Mutating a minibinder against a Nitrosopumilus ATP-grasp domain

The target is an ATP-grasp domain-containing protein from Nitrosopumilus sp.

Target sequence: MITGSEEVILGIKRDPSFGPVLMFGLGGIYVEIFKDISFGVAPLSYKEARKMIEKTSAYRILKGSRGRAPRDIDKIVDSLIRLGQLAIDYPQIQELDINPLFVLDEGQGSIIGDARMLLKN

Starting binder sequence: MSDDEDDEPEFDEESATVFLDPRPLVARIQKDEDGDIFIRIRRAEPPDPDGQDLEEFFERYLSEETRRKAVDILERFLRILNDEDEE

This is the structural model for those sequences.
């Protein structure tokens, strides 16, 4: 448990038709029970990656409440874009997920909790 | 009795545990018979005194080609998440 963070999930799955598809959602029951997940096809623009976050319930939680600084949404955006490019650069990446990614306060970045990759031969 | 477990992929001698930067991240890398590579990265508990500290077992557990691919991808992945430049 990381104090002062929010848990999110980032993922990549290679689709036979679309190529690398990025996934984003809140960690825990929000993804598993509520299916509150967004998708985007790599490569992602800044606008597309930001939209992926804004479409989920995560955005209201991540942007904070009154008197509280937002979490590092820009780090999530940057990570989505760069993970998308990683999957383009390495076609052997079939699946990748970060679950959870601990997102700290704005400007403070993120911490990997658990991640998995499947590289196809 | 043990016959019905032969259907699962077997990870042979090709597996390795690697300590990553920044610690305490640890990667377990395993290759199955089909040549697929599975990587699990997690935050380790503080090291046990008698724990398996296997940080340099690459060549005995992975082919050179597979090791190069896995390490390169891991390094790039960690740079992304650690706010390091990619180029």
């Amino acid at each position: 448990m990381i104090t002062g963070s929010e848990e999110v999930i980032l993922g990549i799955k290679r689709d036979p038709s679309f190529g690398p598809v990025l996934m984003f959602g809140l960690g825990g029951i929000y993804v598993e029970i509520f299916k509150d997940i967004s998708f985007g096809v790599a490569p992602l623009s800044y606008k597309e990656a930001r939209k992926m976050i804004e479409k989920t319930s995560a955005y209201r939680i991540l942007k904070g409440s009154r008197g509280r600084a937002p979490r590092d949404i820009d780090k999530i955006v940057d990570s989505l874009i760069r993970l998308g490019q990683l999957a383009i650069d390495y076609p052997q990446i079939q699946e990748l997920d970060i679950n959870p990614l601990f997102v700290l306060d704005e400007g403070q970045g993120s911490i990997i909790g658990d991640a998995r990759m499947l590289l196809k031969n | 009795m043990s016959d019905d477990e032969d259907d699962e992929p077997e990870f042979d001698e090709e597996s390795a545990t690697v300590f990553l930067d920044p610690r305490p991240l640890v990667a377990r890398i395993q290759k199955d018979e089909d040549g697929d590579i599975f990587i699990r990265i997690r935050r380790a508990e503080p090291p046990d005194p008698d724990g398996q500290d296997l940080e340099e077992f690459f060549e005995r557990y992975l082919s050179e080609e597979t090791r190069r691919k896995a390490v390169d991808i891991l390094e790039r992945f960690l740079r992304i998440l650690n706010d390091e430049d990619e180029e």

All structures and binding effects here are computed estimates, untested by experiment.

The Phe77Leu, Asp83Asn variant brings no predicted gain or loss, so the starting design remains the baseline. Phe77, on the binder's second helix, covers a hydrophobic patch of target Leu83, Leu96, Ile98, Ile112, Ala115 and Met117, while leucine keeps only Leu96. In the following loop, Asn83 trades a salt bridge with target Lys75 for a hydrogen bond to the target's Gln108 backbone. It also removes a negative charge near target Asp78, which may offset the losses.

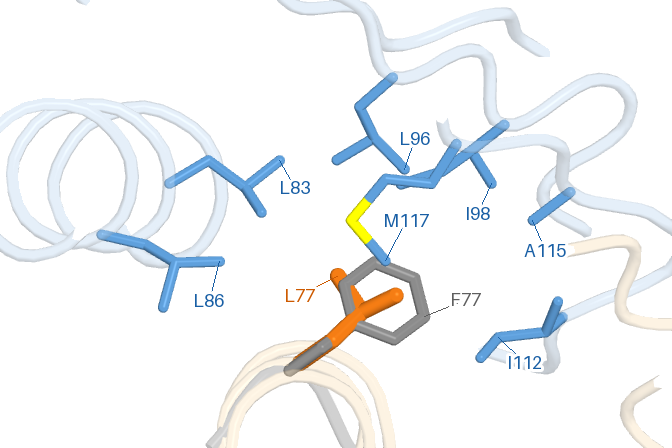
Phe77Leu near target Leu83, Leu96 and Met117, with the old side chain gray, the new one orange and target residues blue. The close-ups each come from a single predicted structure, whose polar contacts are dashed; the text counts only contacts that most of the models share.

If Ile37Tyr, Phe77Trp, Arg79Glu and Glu86Tyr are made, the binder is predicted to bind far worse. No reliable complex emerges. Binder Arg79 and Glu86 had little or no target contact, so suspicion falls on the bulkier rings replacing Phe77 and Ile37, a strand residue paired with target Leu119.

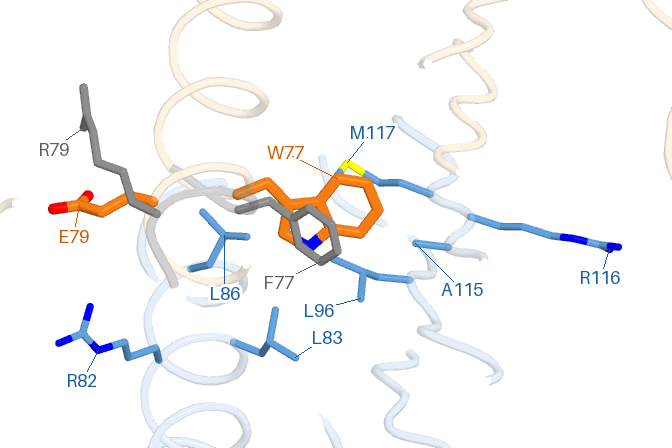
Phe77Trp and Arg79Glu with target Arg82, Leu83, Leu96 and Met117.

Under Ile37Val and Arg43Tyr, predicted affinity moves downward. Both lie on the binder's third strand, which pairs with a target strand. Val37 preserves the backbone hydrogen bond and packing with target Leu119. Tyr43 still touches target Ile111, but loses arginine's contacts with Ile112 and Gly113, including a backbone hydrogen bond to the glycine. This end of the pairing is the likelier source of the decline.

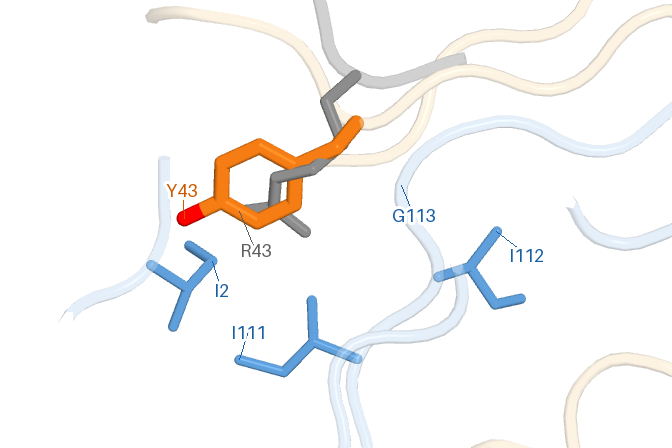
Arg43Tyr beside target Ile111, Ile112 and Gly113.

The Asp72Gly, Phe77His variant is dropped, with far weaker predicted binding and no dependable placement on the target. Glycine removes the side chain that hydrogen-bonded to target Tyr90 and tends to destabilize helices. Histidine puts a polar ring where phenylalanine met hydrocarbon. Either could be responsible.

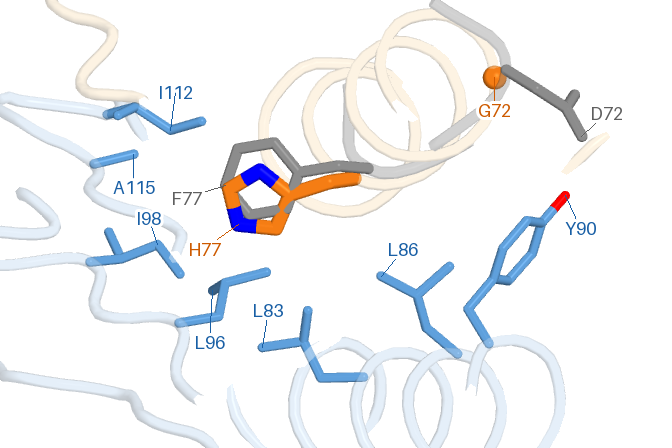
Phe77His and Asp72Gly with target Leu83, Tyr90 and Leu96.

With Arg43Pro and Asp72Glu, the binder is expected to bind worse. Glu72 keeps the hydrogen bond and packing with target Tyr90. Pro43 only grazes target Ile112 and Gly113, and the backbone bond to Gly113 disappears. Proline has no amide hydrogen and fits strands poorly, making it the more probable cause.

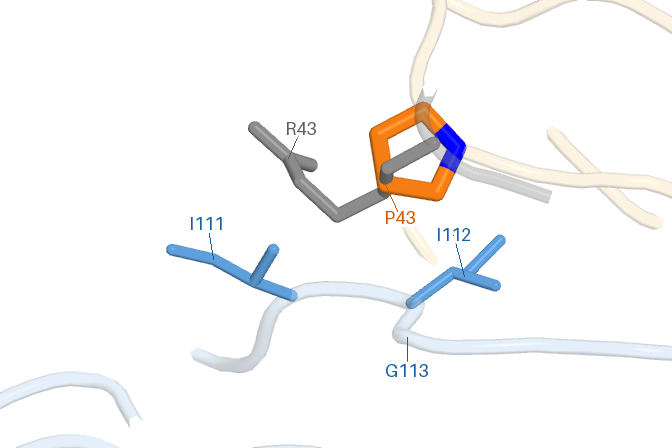
Arg43Pro beside target Ile111, Ile112 and Gly113.

Under Arg42Val, Asp72Ile, Phe77Leu and Ile80Glu, computed affinity falls sharply. Binder position 42 stays peripheral, Ile72 touches target Tyr90 without hydrogen bonding, and Leu77 again covers less than phenylalanine. Binder Ile80 lay against target Ser79, Arg82, Leu83 and Leu86, whereas glutamate engages only Arg82, forming a salt bridge. An exposed charge pair probably cannot repay the lost hydrophobic burial, though the other mutations may contribute.

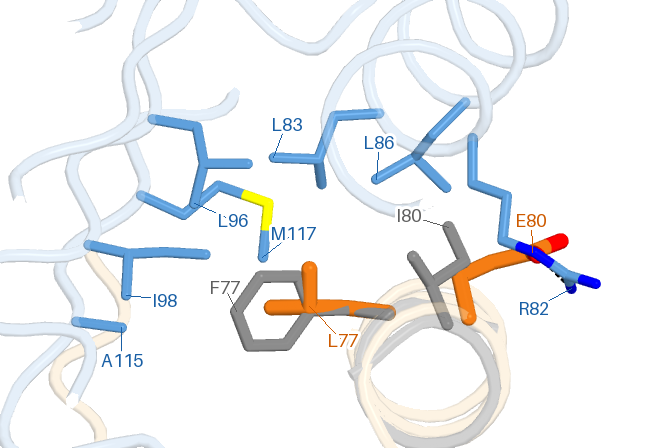
Phe77Leu and Ile80Glu with target Arg82, Leu83, Leu86 and Leu96.

The Ile39Val, Ala70Ser, Arg79Asn, Leu81Ile variant is another drop, predicted to bind worse. Val39 stays paired with target Met117, and binder positions 70 and 79 remain marginal. At the helix end, Ile81 retains target Ile98 and Ile112 and adds a backbone hydrogen bond to Ser110, but loses Leu101. The branched side chain may fit less well, although these mixed changes do not clearly explain the result.

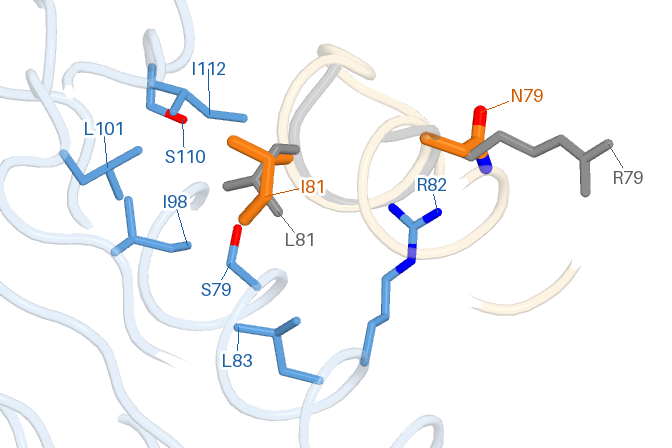
Leu81Ile and Arg79Asn with target Arg82, Ile98, Leu101, Ser110 and Ile112.

If Ile37Ala, Ile41Val, Ile73Val and Phe77Arg are made, modeled binding is far worse, and the binder's position becomes uncertain. The isoleucines packed against target Leu119, Ala115 and the surface around Tyr90 and Ile93, respectively. Shrinking them while pushing a charge into the hydrophobic patch at binder position 77 plausibly undermines both strand and helix.

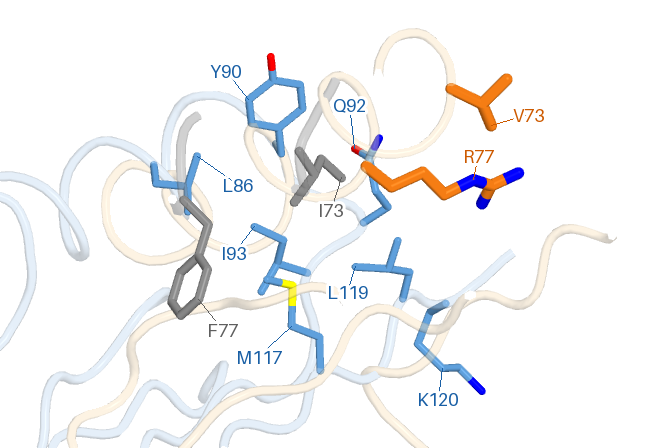
Phe77Arg and Ile73Val, laid onto the earlier design's pose, with target Leu86, Tyr90, Ile93 and Met117.

Under Leu25Asp and Asp83Asn, predicted affinity declines. Leu25, on the binder's second strand, rested on target Ile112, which aspartate hardly reaches. Asn83 replaces the salt bridge to target Lys75 with a hydrogen bond. Since Asp83Asn appeared earlier without a net cost, the charge introduced beside Ile112 is the stronger suspect.

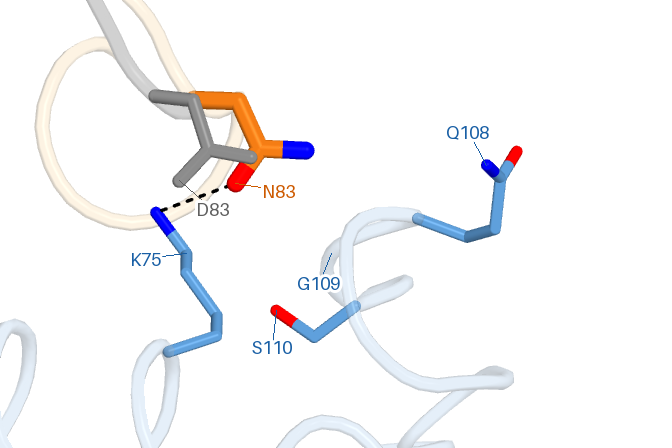
Asp83Asn with target Lys75, Gln108, Gly109 and Ser110.

The Glu5Arg, Phe38Leu, Leu62Tyr, Lys69Arg variant is a keeper, predicted to bind better, and all four mutations enter the baseline. Binder position 5 has no stable target contact either way. On the pairing strand, Leu38 leans on target Arg116, where phenylalanine touched Leu118. Tyr62 reaches from a previously unengaged loop position to target Asn121. On the helix, Arg69 lies against target Tyr90 and Gln92, where lysine only brushed Gln92. These larger side chains may extend the interface enough to outweigh losses such as binder Ile37's packing on target Leu119, but no mutation can be credited individually.

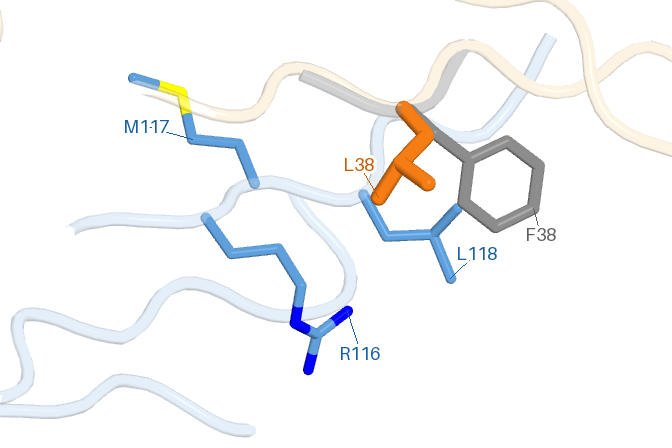
Phe38Leu beside target Arg116, Met117 and Leu118.

With Phe77Leu and Asn82Ser, the binder is predicted to bind about as well as the new baseline, which stands. Leu77 covers a reduced patch of target Leu86, Leu96 and Met117, while binder Ile73 picks up Met117, perhaps compensating. In the binder's loop, position 82 merely exchanges a glancing contact with target Lys75 for one with Ile112.

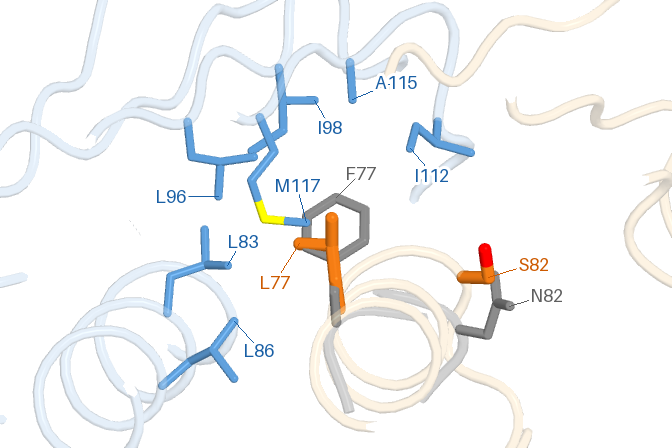
Phe77Leu and Asn82Ser with target Leu86, Leu96, Ile112 and Met117.

Under Asp72Glu and Asp83Asn, computed affinity holds roughly level, and neither is retained. Glu72 hydrogen-bonds to target Tyr90, which the current baseline's aspartate only touches. Asn83 gives up target Lys75 for a hydrogen bond to the target's Ser110 backbone. Both positions seem to tolerate conservative polar substitutions.

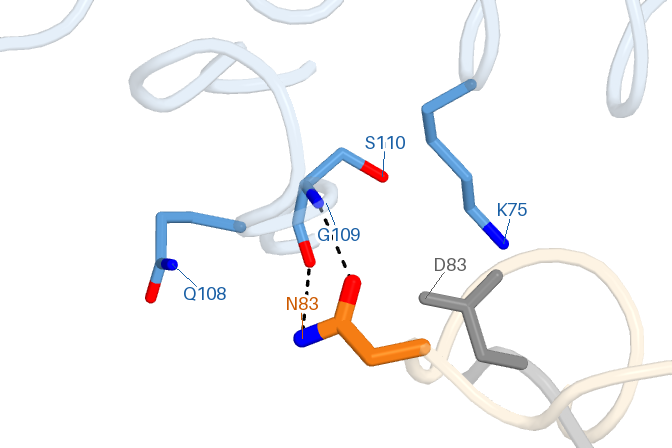
Asp83Asn with target Lys75, Gln108, Gly109 and Ser110.

The Ile39Ala, Ile41Val, Arg43Asp, Phe77Ala variant is dropped, with much poorer predicted binding and no trustworthy bound arrangement. The strand's side chains shorten opposite target Met117, Ala115 and Ile111 through Gly113, while the helix loses its aromatic ring. Too little hydrophobic surface probably remains, and aspartate is also a poor strand former.

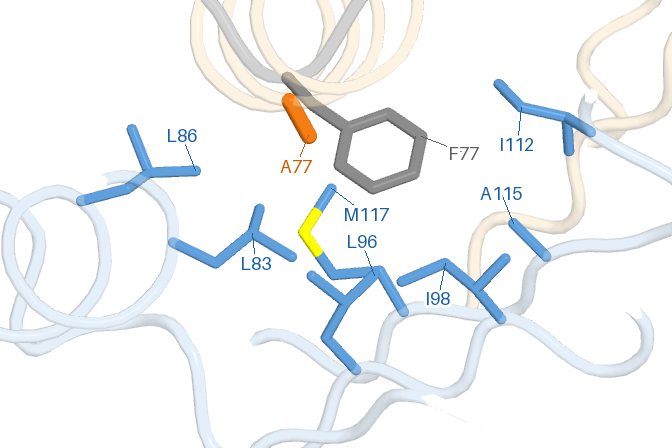
Phe77Ala with target Leu83, Leu96, Ile98 and Met117.

If Phe77Leu and Leu81Val are made, the binder is predicted to bind better, and both join the baseline. Leu77 keeps only target Leu96. Val81, though smaller than leucine, retains target Leu83, Ile98, Leu101 and Ile112 and adds a backbone hydrogen bond to Ser110. Binder Ile80 and Asn82 gain hydrogen bonds to target Ser79 and Ile112, respectively, and binder Ile73 gains packing on target Met117. The smaller side chains may let the helix end settle closer. Earlier Phe77Leu variants brought no gain, which points toward valine or the combination, but valine is never tested alone.

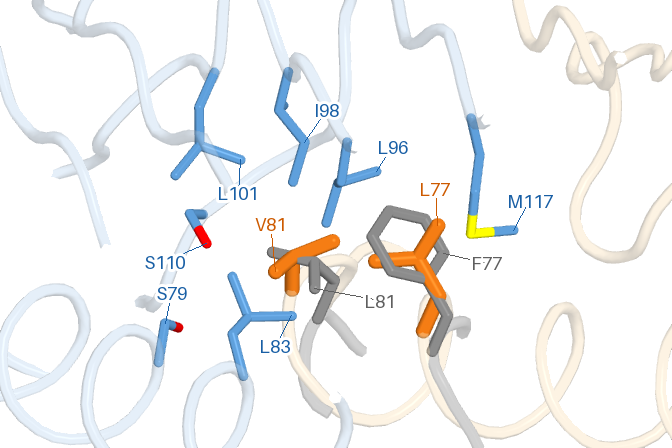
Leu81Val and Phe77Leu with target Leu83, Leu96, Ile98, Leu101 and Ser110.

Under Arg40Trp and Ile80Leu, predicted affinity drops steeply. On the pairing strand, Trp40 still touches target Arg116 but forfeits arginine's salt bridge with target Asp114. Leu80 loses target Leu86 and the backbone hydrogen bond to Ser79. Binder Asp83 also lets go of target Ser110. Both the charge pair and the fit of the helix end may matter.

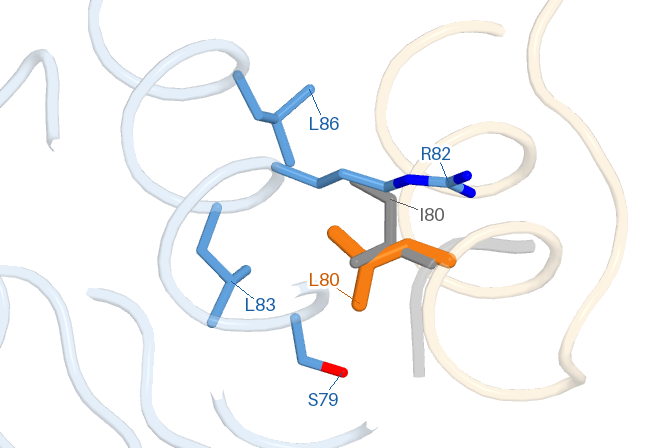
Ile80Leu with target Ser79, Arg82, Leu83 and Leu86.

The Asp36Ser, Arg40Gln, Arg43Pro, Glu87Gln variant is discarded, as it is predicted to bind far worse and sits differently on the target. Ser36 still touches target Lys120 but loses the hydrogen bond to Asn121. Gln40 lacks the salt bridge to target Asp114, and Pro43 lacks the hydrogen bond to target Ile112. Binder position 87 stays unengaged. Removing polar links along the whole strand may explain the shift.

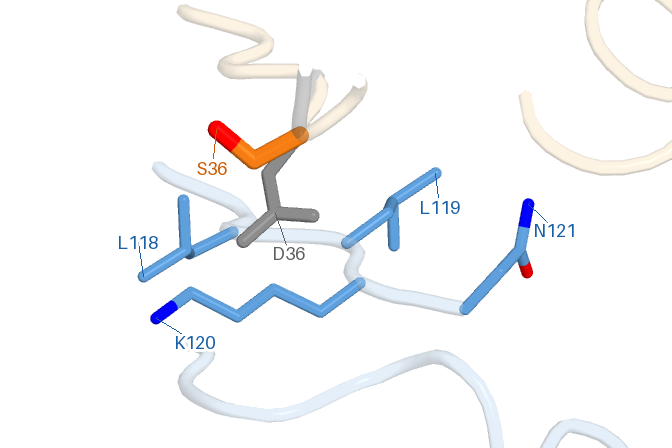
Asp36Ser with target Leu118, Leu119, Lys120 and Asn121.

With Arg43Met and Ala70Lys, the binder is expected to bind far worse. Met43 gives up arginine's hydrogen bond to the target's Ile112 backbone, instead touching target Ile2 and pairing with Gly113. Binder position 70 only skims target Leu119 either way. Binder Leu38, Ile41 and Tyr62 all lose packing, suggesting a wider disturbance, though the local changes hardly explain so large a fall.

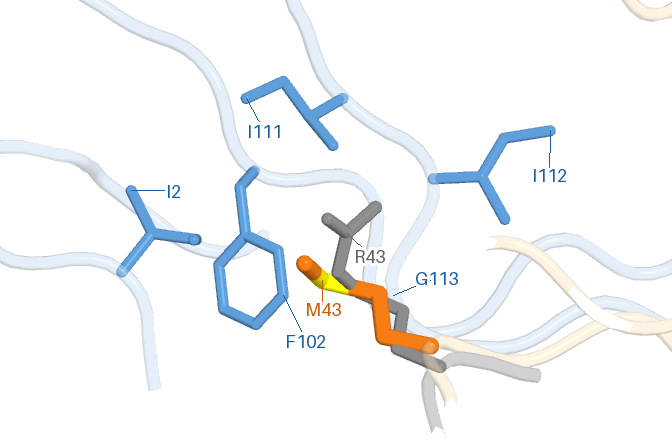
Arg43Met with target Ile2, Ile111, Ile112 and Gly113.

Under Asp6Phe and Thr66Gln, predicted affinity is essentially unchanged, and the baseline stays. Binder position 6 makes no lasting target contact. On the helix, Gln66 hydrogen-bonds to target Asn121, which threonine scarcely reached. An exposed bond at the edge may be worth little, and binder Leu38 meanwhile loses target Leu118.

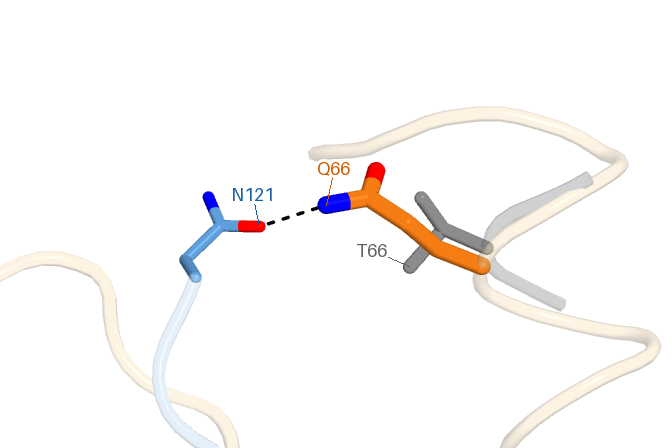
Thr66Gln beside target Asn121.

The best design carries Glu5Arg, Phe38Leu, Leu62Tyr, Lys69Arg, Phe77Leu and Leu81Val. It is predicted to bind better than the start, with a confidently modeled interface.

Final binder sequence: MSDDRDDEPEFDEESATVFLDPRPLVARIQKDEDGDILIRIRRAEPPDPDGQDLEEFFERYYSEETRRRAVDILERLLRIVNDEDEE

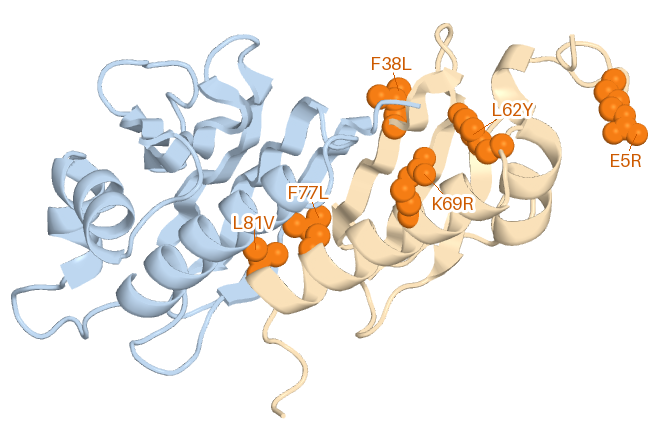
The final complex, with the target pale blue, the binder pale orange and side chains that differ from the start as orange spheres.

The predictions favor a binder that pairs a strand with the target and lays a hydrophobic helix face alongside it. On the strand, they favor isoleucine at binder positions 37, 39 and 41, opposite target Leu119, Met117 and Ala115. Polar support comes from binder Asp36 at target Asn121, Arg40 at target Asp114 and Arg43 at the target's Ile112 backbone. Every variant replacing either arginine fares worse, although each carries other mutations.

On the helix, the modeled preference is for medium-sized hydrophobic side chains. Binder Ile73 covers target Tyr90 and Ile93, Leu77 meets target Leu96, Ile80 sits on target Leu83 and Leu86, and Val81 contacts target Ile98, Leu101 and Ile112, with binder Leu25 also on Ile112. Fit appears to matter more than bulk. At the rim, binder Tyr62 and Arg69 may help, and positions 72 and 83 accept similar polar residues. The predictions argue against charge on the hydrophobic face, proline in the pairing strand, stripping several strand side chains at once, and tryptophan, histidine, arginine or alanine at binder position 77.